# An Antibody Against a Fungal SH3 Protein, Edit by Edit

A glutamate sits on a helix of an SH3 domain-containing protein from Sphaerosporella brunnea, its charge just a turn away from a leucine and an alanine. The starting antibody Fv was modelled against this mixed surface. All structures and binding outcomes here came from computation rather than experiment.

Target sequence, possibly one domain of the protein: MTDLAINTNSLFKASLQRLLAELEFLHANGLVTDEAHATIQQGLARSREKLQIVKFVVTCAFAHTKKGEAELEVAKGQVLEVLDDHNKHWFMGRVRGGDGKVGWAPKNKFRTGE

Starting antibody: VH: QVQLQHSGGGLEQPGGSLRISCAASGFTVEYYAMSWVRQAPGKGLQWVSTISSYEESTHYADSVRGRFTVSRDTSKNMVYLQMNSLRVEDTALYYCVKMSAGLAFWGQGTLVTVSS VL: DIQMTQSPATLSVSPGETVTLSCRASQSIGSILAWYRHKAGQAPMILVSGASTRASGAPARFSGSGYGTEFTLTITSLQSEDFAVYYCLQTLQYPFTFGQGTKVEVK

Here is the predicted structure of the unmutated complex.
Amino acid sequence: MTDLAINTNSLFKASLQRLLAELEFLHANGLVTDEAHATIQQGLARSREKLQIVKFVVTCAFAHTKKGEAELEVAKGQVLEVLDDHNKHWFMGRVRGGDGKVGWAPKNKFRTGE
Amino acid sequence: QVQLQHSGGGLEQPGGSLRISCAASGFTVEYYAMSWVRQAPGKGLQWVSTISSYEESTHYADSVRGRFTVSRDTSKNMVYLQMNSLRVEDTALYYCVKMSAGLAFWGQGTLVTVSS
Amino acid sequence: DIQMTQSPATLSVSPGETVTLSCRASQSIGSILAWYRHKAGQAPMILVSGASTRASGAPARFSGSGYGTEFTLTITSLQSEDFAVYYCLQTLQYPFTFGQGTKVEVK
Repeated sequence: MTDLAINTNSLFKASLQRLLAELEFLHANGLVTDEAHATIQQGLARSREKLQIVKFVVTCAFAHTKKGEAELEVAKGQVLEVLDDHNKHWFMGRVRGGDGKVGWAPKNKFRTGE
Repeated sequence: QVQLQHSGGGLEQPGGSLRISCAASGFTVEYYAMSWVRQAPGKGLQWVSTISSYEESTHYADSVRGRFTVSRDTSKNMVYLQMNSLRVEDTALYYCVKMSAGLAFWGQGTLVTVSS
Repeated sequence: DIQMTQSPATLSVSPGETVTLSCRASQSIGSILAWYRHKAGQAPMILVSGASTRASGAPARFSGSGYGTEFTLTITSLQSEDFAVYYCLQTLQYPFTFGQGTKVEVK
């Protein structure tokens, strides 16, 4: 049941991301007015919050220096809000109290239960 | 009323770092693609970076990839450009731009100068 | 990458004239083309989006045309504020690319 729930959230998140990409494209081409775009974005605000649901938090035990733009810089003691843990080796998340960037951090840098 | 207020420009040495900022009012930054565009002295306009309205979608010109990071803070309605490993050719007036149909709404720009 | 080429590089004209500026894309961009006026000391101003849609706040003397790879901006009855540099921009795909600019100057 946990694996199915995780897969379902991943499907909904991917669907939301595709919808936002198409909306941005149509808006950029003048096929969606500024007013309609704003209304649609506002209607999606709850879905954005829900699909970024924090599954759990982990505390950084060993600093991670990002090796690319998709990765997070995480210092020892910082708390990561985990949004997706499907990947074998990486959390997808964001640093609590940070700049809000969502990115990858290696699972082996974090401790359980702290 | 849409407004884009720049801050954080200034003088840096080559190899240094600088963060420039754009505070938005009159719209929710999270809902729009936001771009940085620059103009070096005596040169034309150059697109630098875009952060899309959806997560994990950032894009960079080749000349800045790996050195610059675009981000936003939705709680403060702000966009940032973190510029690392600065080079003299990064000297430019940097504009924050709200996307709609094209690069539609421009701030006044902030000057970044990189010189020894 | 999609290259945008503007012509002419410089255009010397008198106030009140009608001018046509050209922009060529290295591959089809459909209608995903915008035009900007950039006066020294000011932020760029969008004039046209979607190749032919006049932007809100842009003067009626500006009109755009084109599809695919060939685009034009027409300025009828050129005013003093129109002596500036003009840019086309494609936003179909990353990297977004500007043309090198056309400078419109007084003869």

Numbering runs sequentially along each chain, rather than by an antibody scheme. Each trial edited the running best.

## The helix around target Glu24

Trial 1 combined heavy-chain S52W, S53G and G102A. Both serines had hydrogen-bonded to target Glu24, while the backbones of Ser53 and Gly102 bonded to target Arg48 and Ala28, respectively. With these edits applied, predicted binding went down sharply. No reliable pose emerged. Tryptophan may have crowded the helix, but the edits could not be separated.

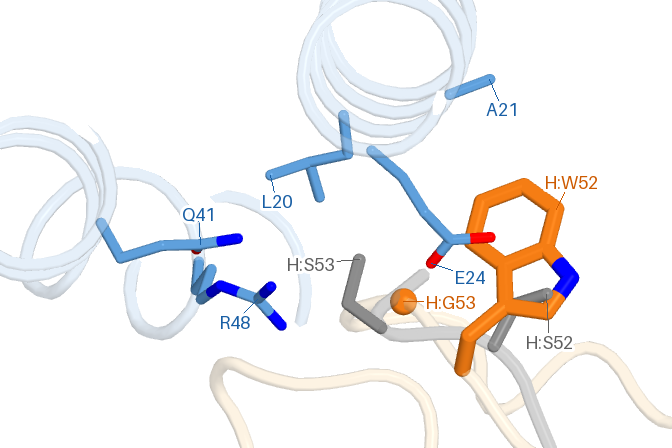
Heavy-chain S53G and S52W overlaid on the earlier pose near target Glu24 and Arg48, with old side chains gray, new ones orange and target residues blue. Dashes in these pictures mark polar contacts in a single prediction; the discussion ignores those that don't recur across predictions.

Trial 2 made heavy-chain Y54F, E56G and S100G. Tyr54 had rested on target Leu20, Ala21 and Glu24, Glu56 had no lasting partner, and Ser100 grazed target His27, Ala28 and Asp34. Modelled affinity fell steeply, leaving no trustworthy pose. Lost hydroxyls or glycine's extra flexibility might have been responsible.

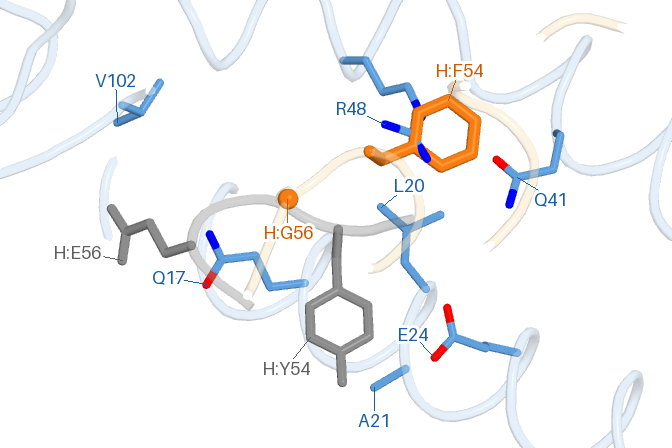
Heavy-chain Y54F and E56G overlaid on the earlier pose near target Leu20, Ala21 and Glu24.

Trial 3 examined heavy-chain Y32F and M99V. Tyr32 had lain against target His27 and His37, and Met99 brushed His27. Predicted binding was enhanced, and this became the running best. Phe32 contacted target His27, Asp34 and Ala38, and Val99 settled on Ala28. Heavy-chain Glu30 traded its salt bridge with target Arg48 for a hydrogen bond to His86. The trimmer side chains may have fitted the helices better, though neither was tested alone.

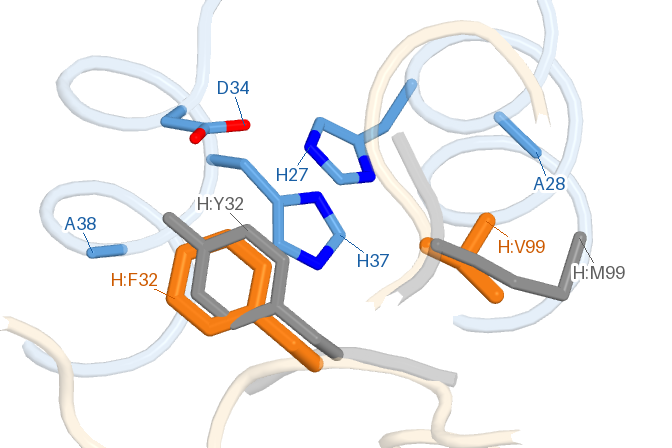
Heavy-chain Y32F and M99V near target His27, Ala28 and Asp34, with the old binder overlaid on the new pose.

Trial 4 made heavy-chain S52P, replacing a serine that hydrogen-bonded to target Glu24. The predicted change in binding was a large increase, and the edit was kept. Pro52 packed against Glu24 and the pose shifted: heavy-chain Glu55 formed a backbone-to-backbone hydrogen bond with target Val54, and framework Arg19 reached target Arg111, despite their like charges. Proline restricts the backbone, and may have set CDR-H2 in a shape worth more than the lost bond.

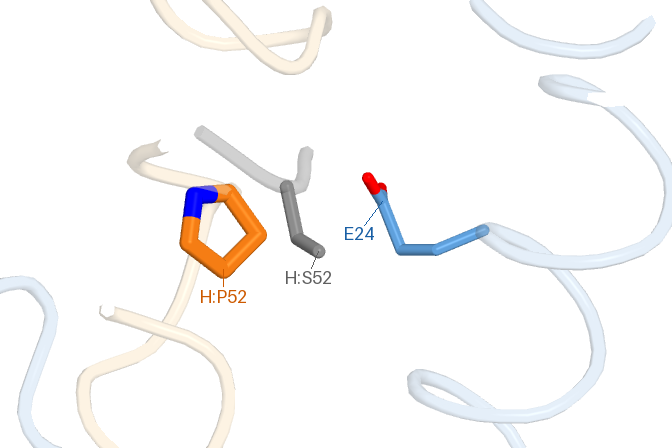
Heavy-chain S52P beside target Glu24.

## Target Ala28 and Gln17

Trial 5 made heavy-chain V99Q, where valine had sat against target Ala28. Afterward, the binder was predicted to hold on far more loosely than the running best. Gln99 still touched Ala28, but heavy-chain Glu55 lost its backbone bond to target Val54. A longer, polar side chain probably suited this small nonpolar spot poorly and disturbed the wider fit.

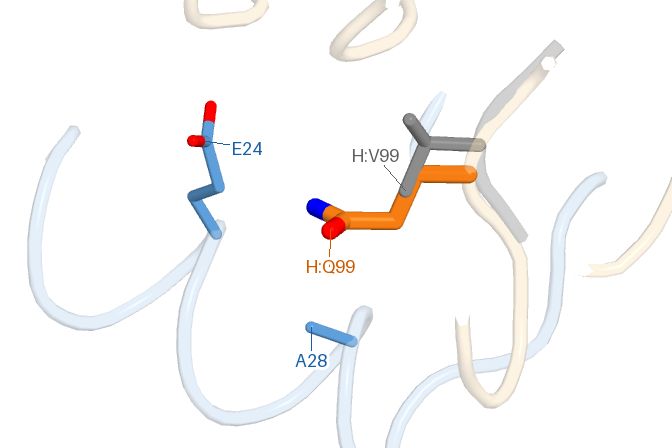
Heavy-chain V99Q near target Glu24 and Ala28.

Trial 6 made heavy-chain E56R at a position that only skimmed target Gln17. With it in place, the binder greatly underperformed the running best in the model. Arg56 found no stable partner, and the neighboring backbone bond to target Val54 again disappeared. Charge reversal or bulk may have displaced the loop, but glutamate's faint contact did not explain so large a loss.

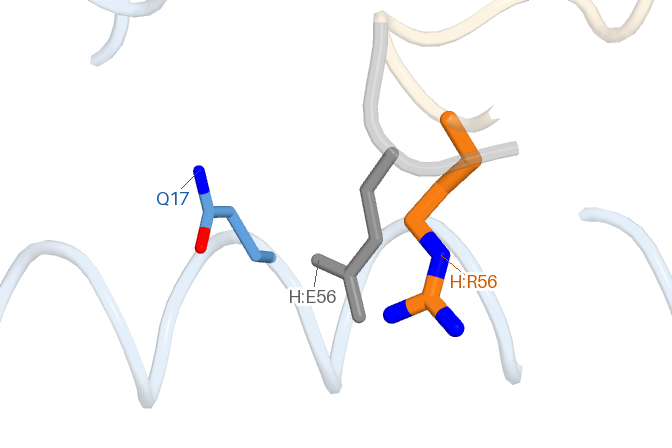
Heavy-chain E56R near target Gln17.

## The helices and the strand at target Lys55

Trial 7 combined heavy-chain E30Y, F32T and Y54V. Glu30 had formed a salt bridge with target Lys55 and a hydrogen bond with His86. Phe32 covered target His27, Asp34, His37 and Ala38, while Tyr54 lay on Leu20 and Ala21 and bonded to the latter's backbone. Predicted binding dropped sharply, with no dependable pose. Removing a charge and two broad rings together probably cost too much.

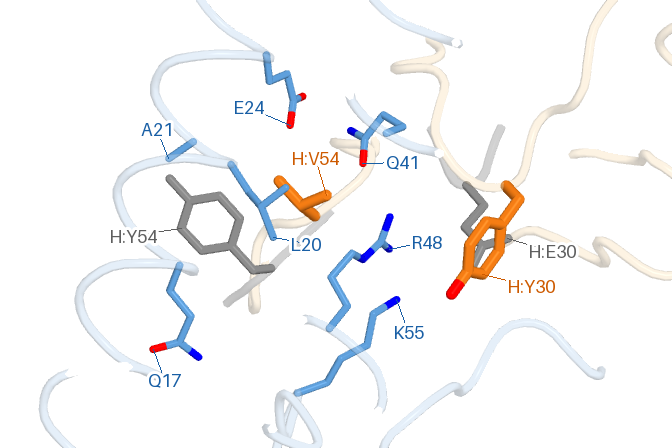
Heavy-chain Y54V and E30Y near target Leu20, Ala21 and Lys55.

Trial 8 made heavy-chain S53P, E55L and S57G. Ser53 had only glancing contacts, including target Glu24 and Gln41, and Ser57 had no steady ones. Glu55 bonded to the backbone of target Val54, packed on Val54 and Val57, and paired with Arg96. Modelled affinity climbed, and all three edits were carried forward.

Pro53's backbone hydrogen-bonded to target Arg48. Leu55 made backbone bonds with target Val54 and Lys55 and nestled against Val54, Phe56 and Val57. Gly57 stayed clear of the target, while heavy-chain Glu56 gained a hydrogen bond to target Gln17. Leucine plausibly suited this hydrophobic strand, though the gain belonged to the edits as a group.

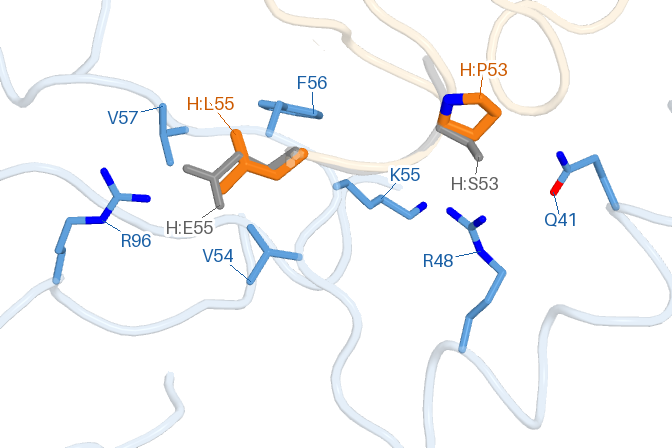
Heavy-chain E55L and S53P near target Arg48, Val54, Phe56 and Val57.

## CDR-H3 at target Ala28 and Asp34

Trial 9 examined heavy-chain V99K, again replacing the valine on target Ala28. Predicted binding was greatly diminished. Lys99 merely grazed target Glu24, His27 and Ala28, forming no salt bridge, and heavy-chain Pro52 lost its packing on Glu24. As with glutamine, a long polar chain seemed a poor substitute for compact valine.

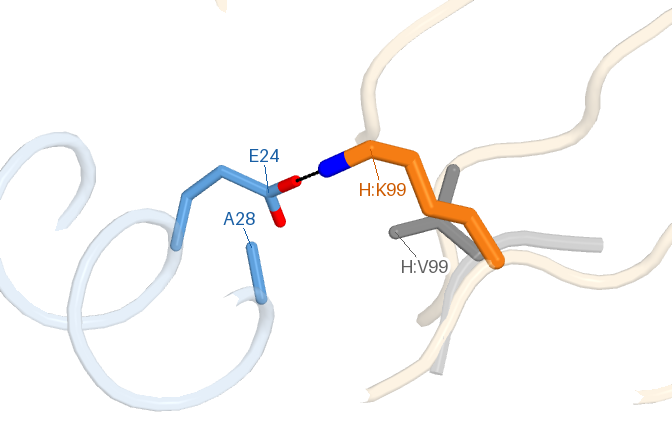
Heavy-chain V99K near target Glu24 and Ala28.

Trial 10 made heavy-chain S100L, where serine had hydrogen-bonded to target Asp34. The computed result was a large decrease in binding, and the complex had no reliable pose. Leucine could not replace the hydroxyl's bond and probably pushed nonpolar bulk against the carboxylate.

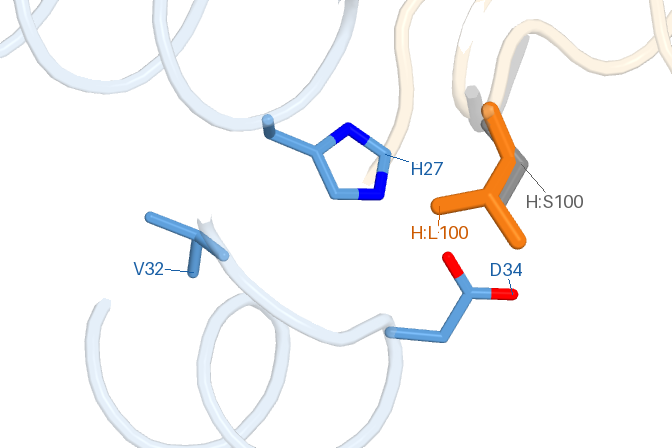
Heavy-chain S100L overlaid on the earlier pose near target His27 and Asp34.

## CDR-H1 and CDR-H2 around target Glu24

Trial 11 restored the serines with heavy-chain P52S and P53S. Pro52 had leaned on target Glu24, and Pro53's backbone bonded to Arg48. The variant was predicted to grip much more loosely than the running best. Both serines hydrogen-bonded to Glu24, and Ser53 also reached target Gln41. These bonds evidently did not compensate, supporting the idea that loop shape mattered more.

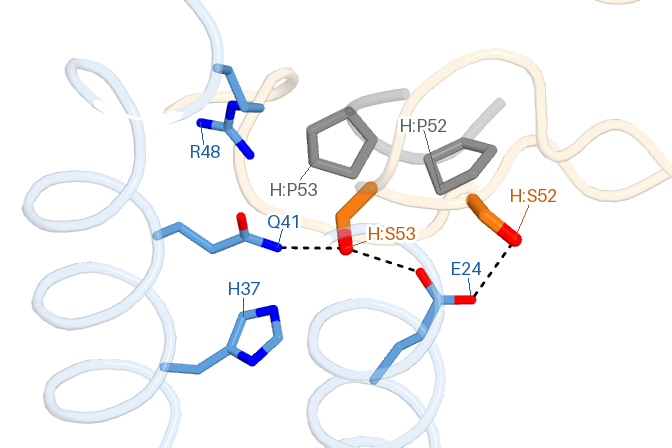
Heavy-chain P53S and P52S near target Glu24, Gln41 and Arg48.

Trial 12 paired heavy-chain Y31D and A33V. Tyr31 had spread over target Ala38, Gln41 and Gln42, its backbone bonded to His37, while Ala33 brushed Glu24. The modelled binder fell far short of the running best and had no convincing pose. Aspartate may have given up needed surface, or valine may have crowded Glu24.

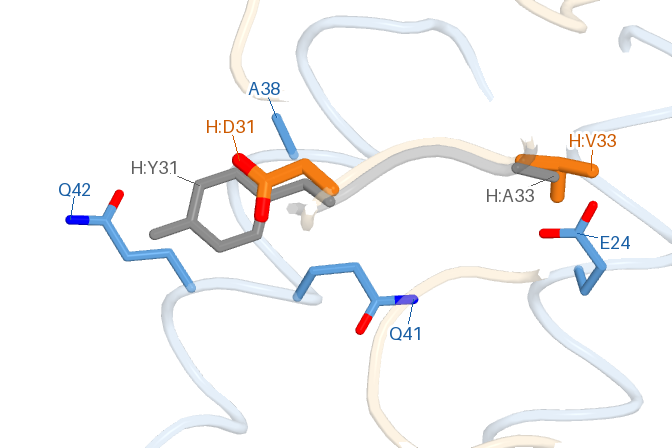
Heavy-chain Y31D and A33V overlaid on the earlier pose near target Glu24, Ala38, Gln41 and Gln42.

Trial 13 made heavy-chain Y54R and L55F. Tyr54 had packed on target Leu20 and Ala21, bonding to the latter's backbone, and Leu55 lay along Val54 through Val57. Predicted binding went down sharply. Arg54 kept the packing and formed a salt bridge with target Glu24, but Phe55 only skimmed Gln17 and Val54, without the backbone bonds. Losing the strand probably outweighed the new bridge, though either edit could have caused that.

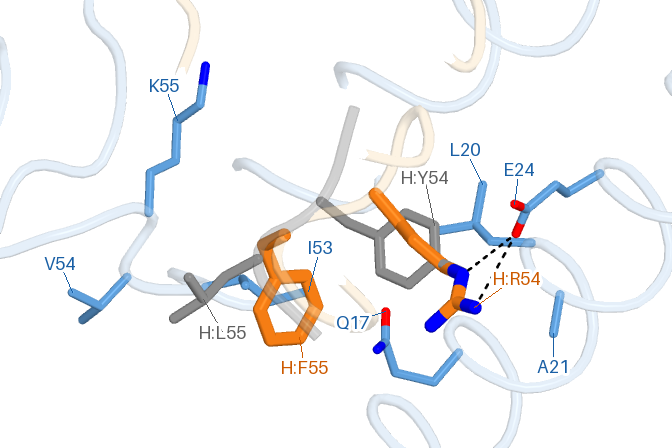
Heavy-chain Y54R and L55F near target Leu20, Glu24, Val54 and Lys55.

## CDR-H2 at target Gln17

Trial 14 combined heavy-chain P53S and E56G, at residues that had hydrogen-bonded to target Arg48 and Gln17, respectively. Modelled affinity fell a long way. Ser53 bonded instead to target Glu24 and Gln41, and Gly56 had no lasting contact. Both edits could have loosened the loop, and their shares of the loss were unclear.

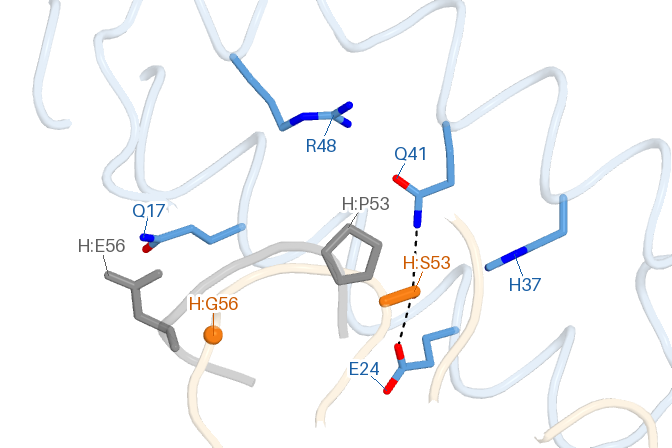
Heavy-chain P53S and E56G near target Gln17, Glu24 and Arg48.

Trial 15 examined heavy-chain E56T alone, replacing the glutamate bonded to target Gln17. Predicted binding was diminished. Thr56 packed on target Leu20 and Ala21 instead, while heavy-chain Tyr54 lost its packing on Ala21 and Pro53 its bond to target Arg48. Threonine was probably too short to reach Gln17 and may have displaced its neighbors.

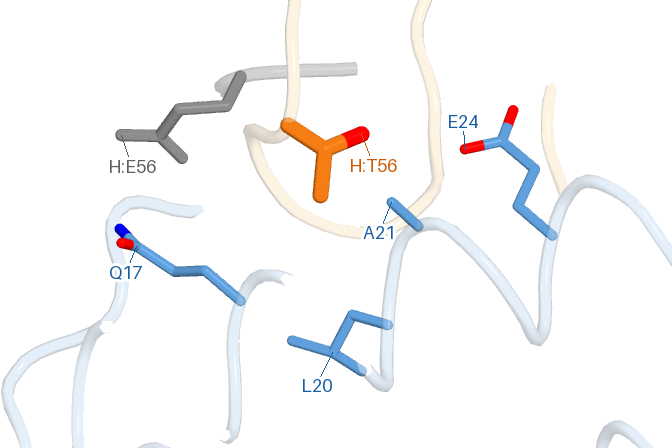
Heavy-chain E56T near target Gln17, Leu20 and Ala21.

## Target Asp34 and the surrounding contacts

Trial 16 made heavy-chain F32D, E56D and S100F. Phe32 had covered target His27, Asp34, His37 and Ala38, while Glu56 and Ser100 hydrogen-bonded to Gln17 and Asp34, respectively. The predicted change was a large decrease in binding, without a credible pose. Repulsion between the new Asp32 and target Asp34 was one possible cause, and crowding by Phe100 another.

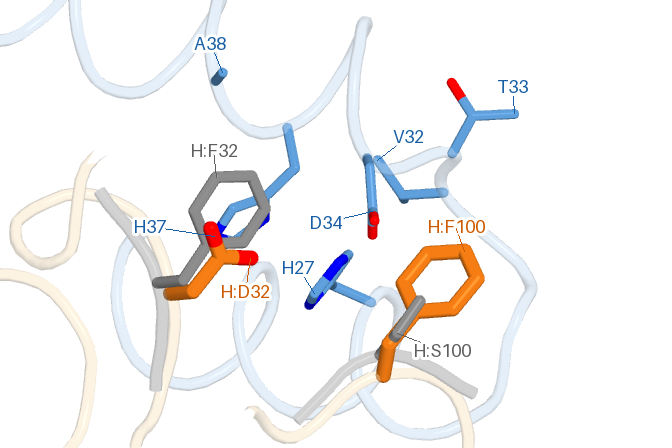
Heavy-chain S100F and F32D overlaid on the earlier pose near target His27, Asp34 and His37.

Trial 17 combined heavy-chain L55S and S100K with light-chain I32L. Leu55 had lain along target Val54 through Val57, Ser100 bonded to Asp34, and light-chain Ile32 touched target Phe25 and Asn29. The binder was expected to hold on far more loosely than the running best, and no dependable pose emerged. Serine offered little hydrophobic surface, and lysine may have been too long despite its complementary charge, but no single edit could be blamed.

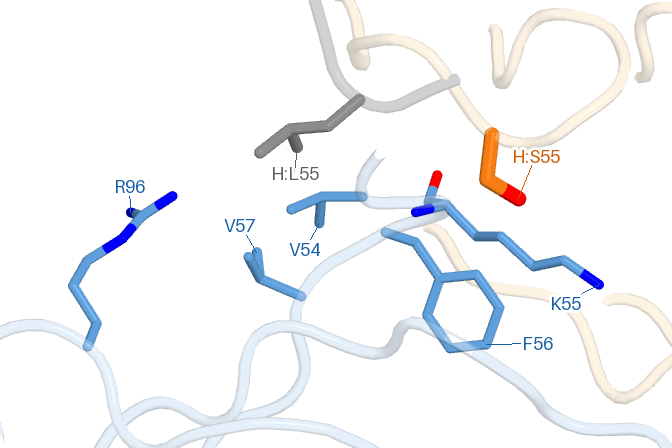
Heavy-chain L55S overlaid on the earlier pose near target Val54, Phe56 and Val57.

## What this target wants from a binder

The overall best came from trial 8 and carried heavy-chain Y32F, S52P, S53P, E55L, S57G and M99V. Its modelled interface was confident, and it was predicted to bind far better than the start.

Final antibody: VH: QVQLQHSGGGLEQPGGSLRISCAASGFTVEYFAMSWVRQAPGKGLQWVSTIPPYLEGTHYADSVRGRFTVSRDTSKNMVYLQMNSLRVEDTALYYCVKVSAGLAFWGQGTLVTVSS VL: DIQMTQSPATLSVSPGETVTLSCRASQSIGSILAWYRHKAGQAPMILVSGASTRASGAPARFSGSGYGTEFTLTITSLQSEDFAVYYCLQTLQYPFTFGQGTKVEVK

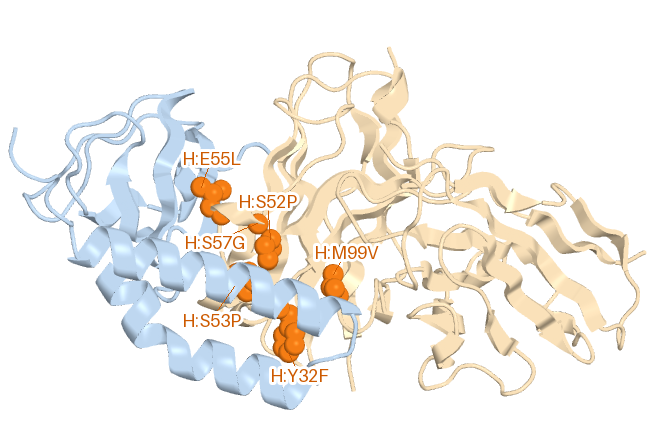
The final complex, with the target pale blue, the binder pale orange and side chains that differ from the start as orange spheres.

The predictions favored a stiff CDR-H2 spanning the target's helix and strand. Heavy-chain Pro52, against target Glu24, had the clearest individual support. Pro53 and a hydrophobic Leu55 succeeded as part of a group, and Glu56 beat both arginine and threonine near target Gln17.

In CDR-H3, they favored compact, nonpolar Val99 on target Ala28 and small, hydrogen-bonding Ser100 at target Asp34. Heavy-chain aromatics at 31, 32 and 54 covered the helices, and Glu30 paired with target Lys55, although these were only ever edited in combination. Untested heavy-chain contacts also carried the interface: Lys98 paired with target Asp34, and framework residues 71 to 75 met target Phe56, Asp85, His86 and Lys107.

The predictions argued against long polar side chains at heavy-chain 99, bulk at 100, and edits that broke the backbone pairing with target Val54. Nor did they favor chasing polar bonds to target Glu24 at the expense of the loop's shape.